A minibinder against a phage protein

The starting design was an 85-residue minibinder, modelled against a phage protein with an acidic segment and a short strand lying along the target's sheet and two helices resting on its helical region.

Target sequence: MMKKIMNNAWKIAKGAANKFGGKAIEYIAGALKMAWAMAKGLSEKTIKALERKGFNRWAKCDKDRLYFDLEKRVCWKSIATEWSHQLLRISGEEISHSLASKLLGVKSWIDVQTGKLYSSKAYDEGNKDIVVALAKKALQSI

Starting design: GDEGEDEDEDADGDEEEQEYGFVVILEPEMIRIMQSYLLDALSRAEAALASGSAPPPELRSDVAKSPQDEIALIRSSLDALAALQ

Backbone model:
């Protein structure tokens, strides 16, 4: 079991060195991470940590995904005036309702079986990058 | 993967996905498991080299060109794991 993971890591590191230059030792840390994830997927402990950080697990057929729940990070707050409208905040910054609606239309998820982060196609590439950046920020707190 | 009908839930199909990298969280337990295996492998590989024996087949790397090269690969992997802590 571990032999196969280690052999794959060394093959990945050597392949990276052949493709990008340098020595396999420069790539081994990343290769170990990749080889482990390819063999084991995300652990249950990691999945639960991600769920606590605002990812929701969804599994259907061959797919097992942790979707980033942007709705829980968008704060719908009435302004304290008689004609309240929703104030939407991401990371403490106020955003327009129009931008919030566009961002909520972007899906981002982690493939539980590989540990890779994805996003769906979006009409505006900038909106996709914003959602992915928020998902990456949540990952850094784990 | 090419699933025949990849469009059954809001275009969650693989063709419309964009990969943003590899999000691998190596927990301390995973690092310890790798280290335990590699320390045992290193001990055995070094013992075999010192006695003039070939390393056990279960420890031989597909990419190592010699017993010395395999020991170097194991040591490099241990160094990388230590740096991840």
């Amino acid at each position: 079991m571990m032999k196969k993971i280690m052999n794959n890591a060394w093959k990945i590191a050597k392949g990276a060195a052949n493709k990008f230059g340098g020595k396999a030792i420069e790539y081994i840390a990343g290769a170990l991470k990749m080889a482990w994830a390819m063999a084991k997927g995300l652990s249950e402990k990691t999945i639960k940590a991600l769920e606590r950080k605002g990812f929701n697990r969804w599994a259907k057929c061959d797919k097992d995904r942790l979707y980033f729940d942007l709705e829980k990070r968008v704060c719908w707050k009435s302004i304290a005036t008689e004609w309240s409208h929703q104030l939407l905040r991401i990371s403490g910054e106020e955003i327009s309702h129009s931008l919030a609606s566009k961002l909520l239309g972007v899906k981002s998820w982690i493939d539980v079986q590989t540990g890779k982060l994805y996003s769906s196609k979006a009409y505006d590439e900038g909106n996709k990058d914003i959602v992915v950046a928020l998902a990456k920020k949540a990952l850094q707190s784990i | 993967g090419d699933e025949g009908e990849d469009e059954d839930e809001d275009a969650d199909g693989d063709e419309e996905e964009q990969e943003y990298g590899f999000v691998v969280i190596l927990e301390p337990e995973m690092i310890r498991i790798m280290q335990s295996y590699l320390l045992d492998a290193l001990s055995r590989a070094e013992a075999a080299l010192a006695s003039g024996s070939a390393p056990p087949p279960e420890l031989r790397s597909d990419v190592a060109k010699s017993p010395q090269d395999e020991i170097a690969l194991i040591r490099s992997s241990l160094d990388a794991l230590a740096a991840l802590q």

Binder residues Gln18 to Gly21 paired with the target's backbone around Leu117 and Ser119. A loop then crossed target Met34 and Lys33, the second helix covered target Met2, Met6 and Trp36, and the third met target Trp10. All structures and effects described here are computational predictions, with no experimental testing behind them.

The mutant carrying E9A and L73Y outperformed the starting design in silico. Leu73 had rested against target Trp10; tyrosine kept that contact and also reached target Lys14, packing against it and forming a hydrogen bond. Position 9, in the first helix, went from a marginal contact to no steady one. The broader aromatic contact was a plausible source of the gain, though the substitutions were not separated. Both entered the working design.

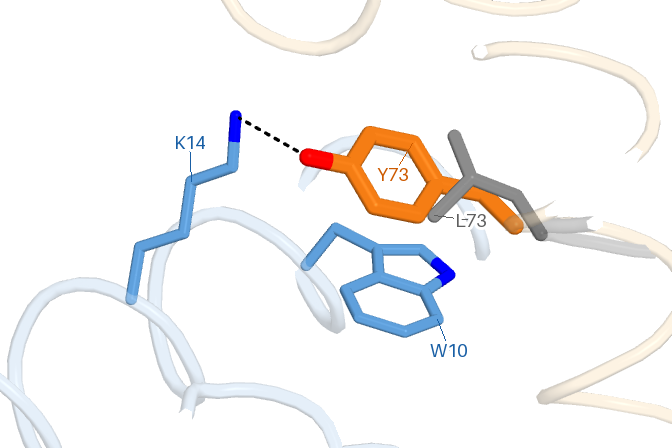
L73Y beside target Trp10 and Lys14, with the old side chain in gray, the new one in orange and target residues in blue. Here and below, any dashes link polar atoms that lie close in one sampled model; only those that persist from model to model count as bonds in the text.

With F22Y and Y37L, predicted affinity was far lower, and no reliable binding arrangement emerged. Loop residue Phe22 had lain against target Met34, and Tyr37, in the second helix, against target Met2 and Met6. An added hydroxyl in nonpolar surroundings or the loss of a broad ring could have been responsible. Neither substitution was kept.

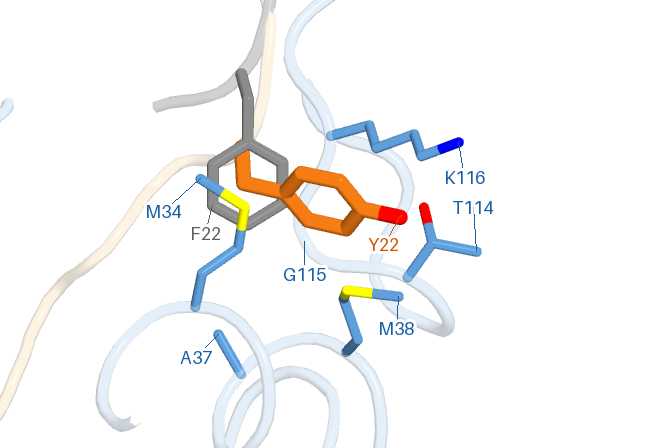
F22Y among target Met34, Ala37, Met38 and Lys116.

R60H with S77Q also underperformed by a wide margin, leaving the binder's placement uncertain. Loop residue Arg60 had contacted target Asn7, while Ser77, in the third helix, had hydrogen-bonded to target Trp10. Glutamine may have been too long for that close approach, but a cost from histidine could not be excluded.

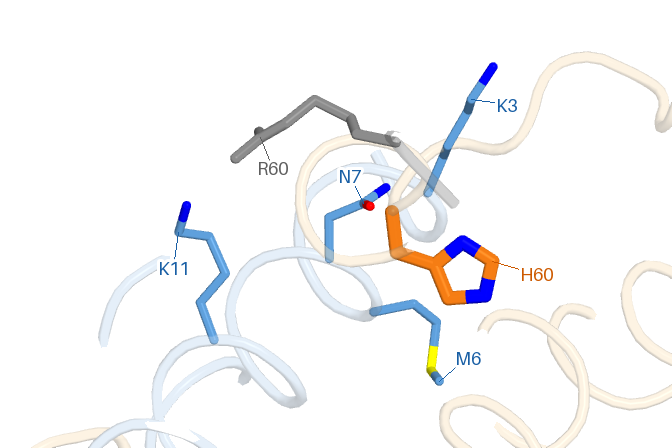
R60H near target Lys3, Met6, Asn7 and Lys11, with the mutant laid onto the earlier design's pose.

Combining V24P and R60E gave higher predicted affinity. Arg60 had placed a positive charge beside target Lys11; glutamate replaced this likely repulsion with a salt bridge and preserved the contacts with target Asn7. Val24 had packed against target Lys33, whereas proline made a backbone hydrogen bond to it and touched target Leu139. Proline may also have stiffened the loop. Both were carried forward.

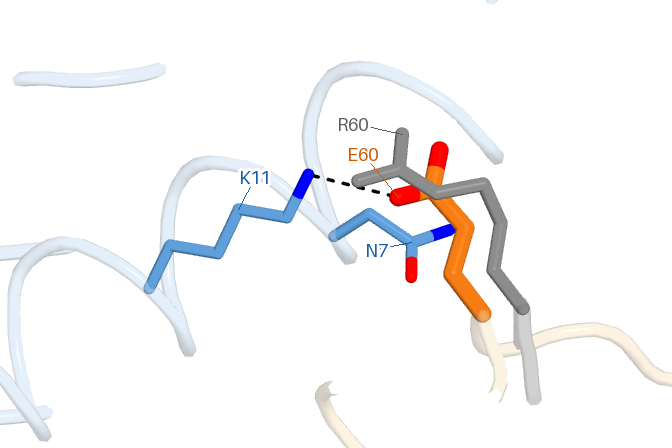
R60E with target Asn7 and Lys11.

E15G with F22P left predicted affinity essentially unchanged. Proline extended the packing at position 22 from target Met34 to Met38, and binder Glu16 gained a backbone hydrogen bond with target Lys121. Glycine, however, gave up the salt bridge from Glu15 to target Arg65 and its packing on target Trp109. Gains and losses may have cancelled, and the working design stayed as it was.

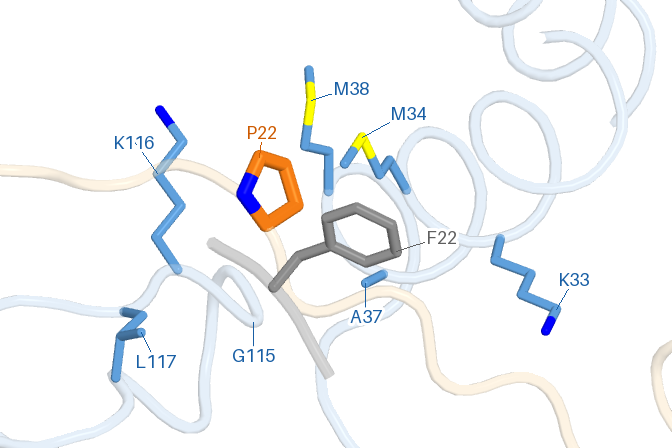
F22P among target Lys33, Met34, Ala37 and Met38.

Paired with M30G, F22P gave a mutant predicted to bind much more tightly. Proline again reached both target methionines, Glu16 again bonded to target Lys121, and binder Glu17 formed a salt bridge with target Arg65. Met30, in the second helix, had packed on target Trp36, which glycine only grazed, so the contacts there did not explain the gain. Removing bulk may have let the binder settle differently, or retaining Glu15 may have allowed a benefit of proline to show. Both substitutions joined the working design.

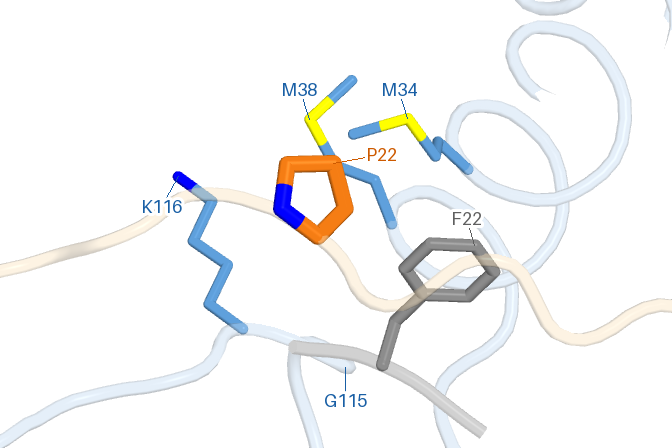
F22P beside target Met34, Met38, Gly115 and Lys116, with the old binder laid onto the new pose.

The A9D and E27N mutant was predicted to bind more weakly and was set aside. Loop residue Glu27 had hydrogen-bonded to target Ser43 and Thr46; the shorter, neutral asparagine lost these bonds and merely brushed target Trp36. Aspartate at position 9 found no steady partner. The lost bonds offered the more direct explanation.

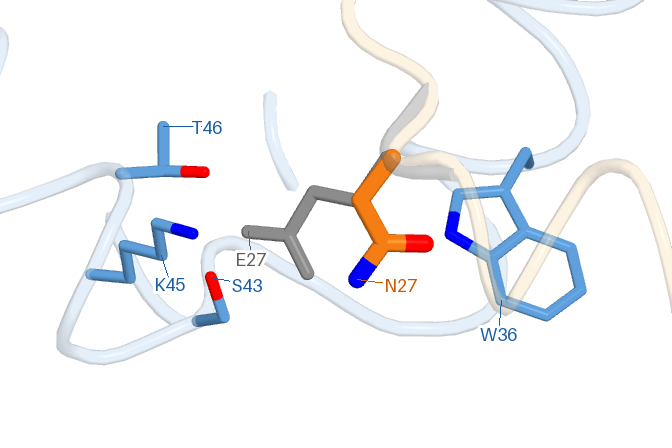
E27N near target Trp36, Ser43, Lys45 and Thr46.

Predicted affinity also fell with Y37Q and E60K. Lysine kept the contacts with target Asn7 but exchanged the salt bridge to target Lys11 for a pairing of like charges. Glutamine at position 37 touched target Met2 but no longer Met6, both of which tyrosine had covered. Either substitution could account for the decline.

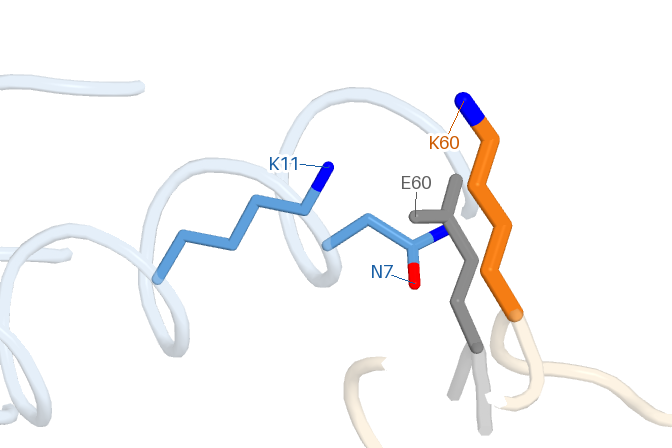
E60K with target Asn7 and Lys11.

E17Q together with the reversion P22F underperformed in silico. Neutral glutamine still packed on target Trp109 and added Tyr118, but lost the salt bridge to target Arg65. Phenylalanine kept both methionine contacts and added target Thr114 and Lys116. Wider contact thus brought no net advantage, perhaps because proline's restraint of the loop mattered more, although the lost charge complicated that reading.

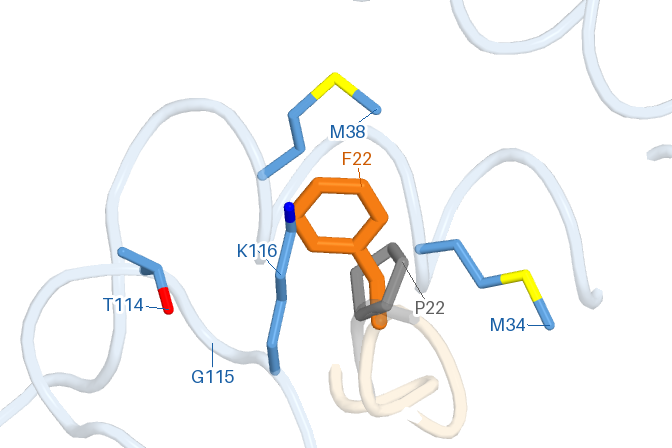
P22F among target Met34, Met38, Thr114 and Lys116.

Q18E with E60F made no appreciable difference to predicted affinity and was not adopted. In the strand, glutamate kept the backbone bond to target Ser119 and turned a hydrogen bond with target Lys128 into a salt bridge, but lay near the like charge of target Glu125. Phenylalanine at position 60 traded target Asn7 and Lys11 for packing on Met6 and Trp10. Nonpolar contact may therefore have been able to stand in for the salt bridge there.

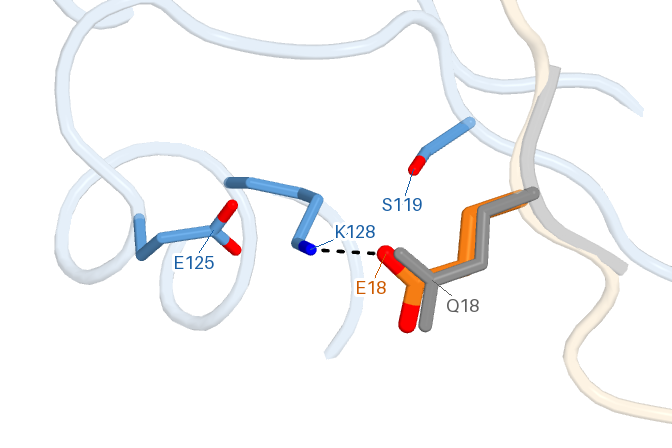
Q18E with target Ser119, Glu125 and Lys128.

The E17D and I33T mutant performed about as well in silico as the working design. Aspartate stayed against target Trp109 but lost the salt bridge to Arg65, suggesting that this bridge was not essential. In the second helix, threonine kept the contact of Ile33 with target Trp36 while giving up Met2.

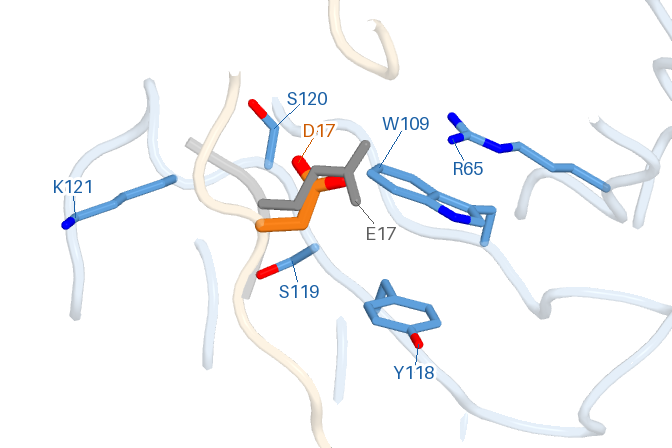
E17D near target Arg65, Trp109 and Lys121.

Two reversions, A9E and P24V, lowered predicted affinity sharply. Their own contacts changed little: position 9 remained peripheral, and valine packed on target Lys33 as proline had. Nearby, however, binder Pro22 lost target Met38, hinting that Pro24 helped hold the loop in shape. An acid at position 9 had also accompanied the decline with A9D, so it too may have contributed.

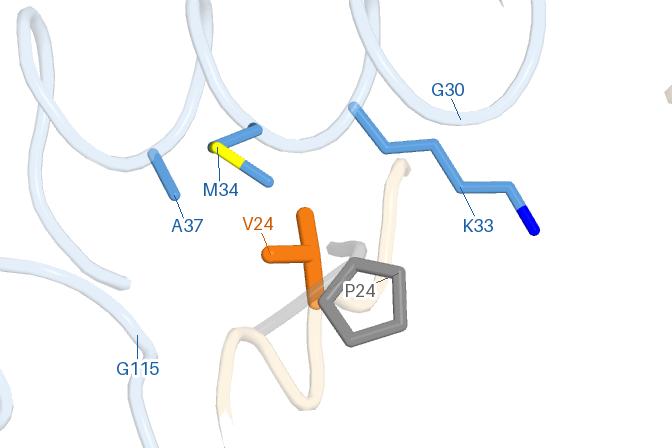
P24V beside target Gly30, Lys33, Met34 and Ala37.

With E16D and G21D, the binder was predicted to bind more weakly. Asp16 formed a salt bridge with target Lys121 in place of the backbone hydrogen bond made by Glu16. Asp21 lost the strand bond from Gly21 to target Leu117 and lay against target Met34, a poor partner for a carboxylate. The new bridge apparently could not make up for the disrupted backbone pairing.

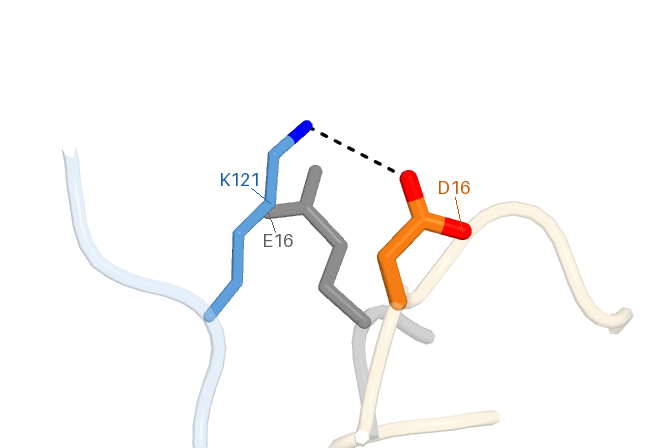
E16D beside target Lys121.

A54P and L59V, both in the loop before the third helix, had little effect on predicted affinity. Position 54 had no steady target contact before or after. The smaller valine left target Met6 and Asn7, where Leu59 had packed, for Trp10. Binder Tyr73 also lost its hydrogen bond to target Lys14, without evident net cost.

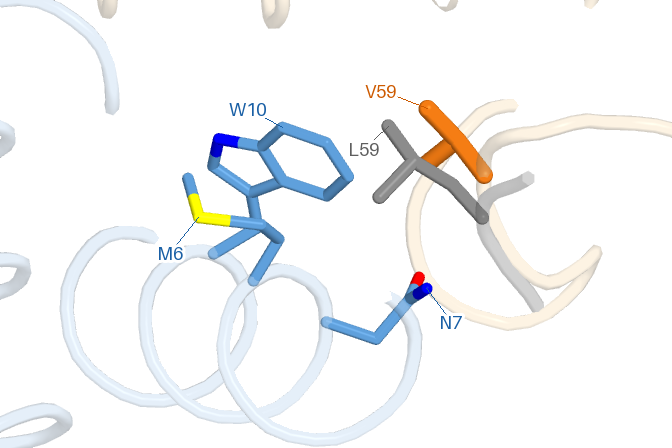
L59V near target Met6, Asn7 and Trp10.

Predicted affinity likewise held steady with L38M and Y73F, and the working design was retained. Methionine, in the second helix, packed on target Met6 as leucine had. Phenylalanine preserved the packing on target Trp10 and Lys14 without the hydrogen bond, which suggested that the ring mattered more than the hydroxyl.

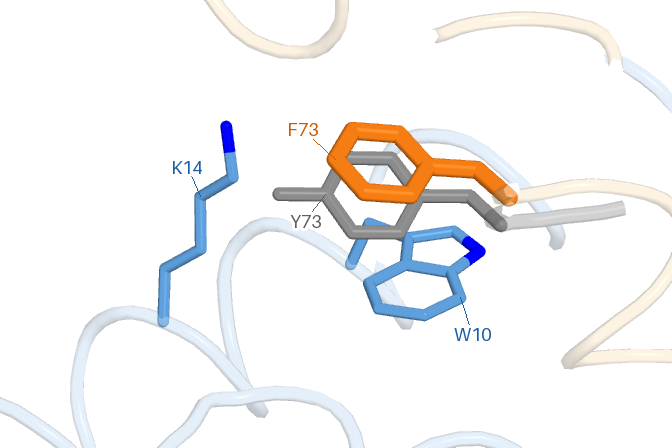
Y73F with target Trp10 and Lys14.

The mutant bearing L26A and L38E underperformed in silico. Loop residue Leu26 had packed on target Lys33 and Trp36, whereas alanine made only glancing contacts. Glu38 still met target Met6, but put a charge against a nonpolar side chain, and binder Ser77 lost its bond to target Trp10. Both substitutions probably weakened hydrophobic packing.

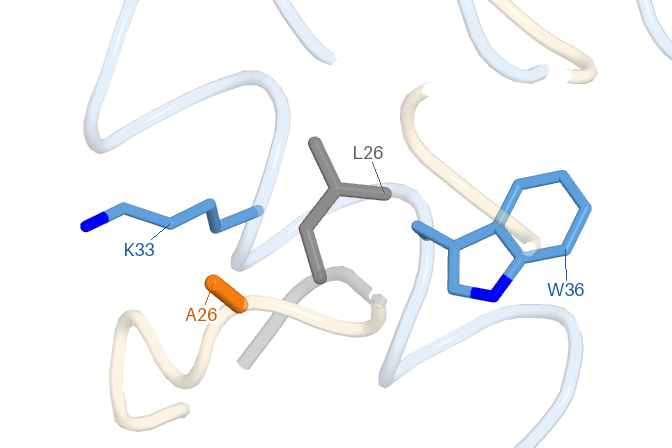
L26A beside target Lys33 and Trp36.

The best design overall carried E9A, F22P, V24P, M30G, R60E and L73Y. It was predicted to bind far more tightly than the starting design, with a confidently modelled interface.

Final design: GDEGEDEDADADGDEEEQEYGPVPILEPEGIRIMQSYLLDALSRAEAALASGSAPPPELESDVAKSPQDEIAYIRSSLDALAALQ

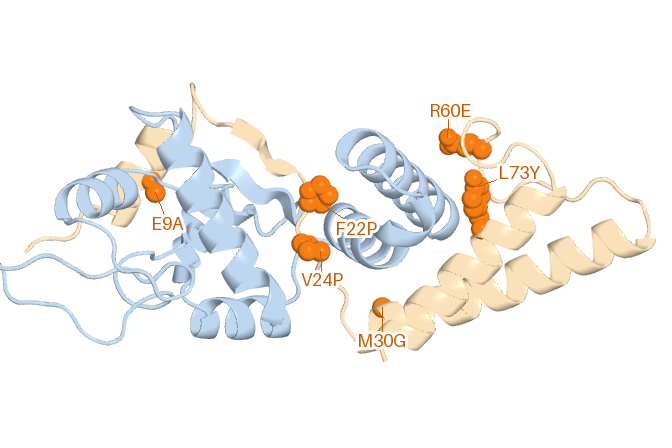
The final complex, with the target in pale blue, the binder in pale orange and side chains that differ from the start as orange spheres.

Although no substitution was examined alone, the predictions favored a binder whose residues 16 to 21 kept their backbone bonds with target Lys121, Ser119 and Leu117, with glycine at 21. In the following loop they favored prolines at 22 and 24 against target Met34, Met38 and Lys33, leucine at 26 against target Trp36, and glutamate at 27 to reach target Ser43 and Thr46. The second helix fared best with glycine at 30, tyrosine at 37 and a nonpolar residue at 38 over target Met6. Around target Trp10, the preferred set was an aromatic ring at 73, a small serine at 77 and glutamate at 60 facing target Lys11, with phenylalanine there apparently tolerated. The models argued against a positive charge at 60, acids at 9, 21 or 38, and shortened side chains at 26 or 27.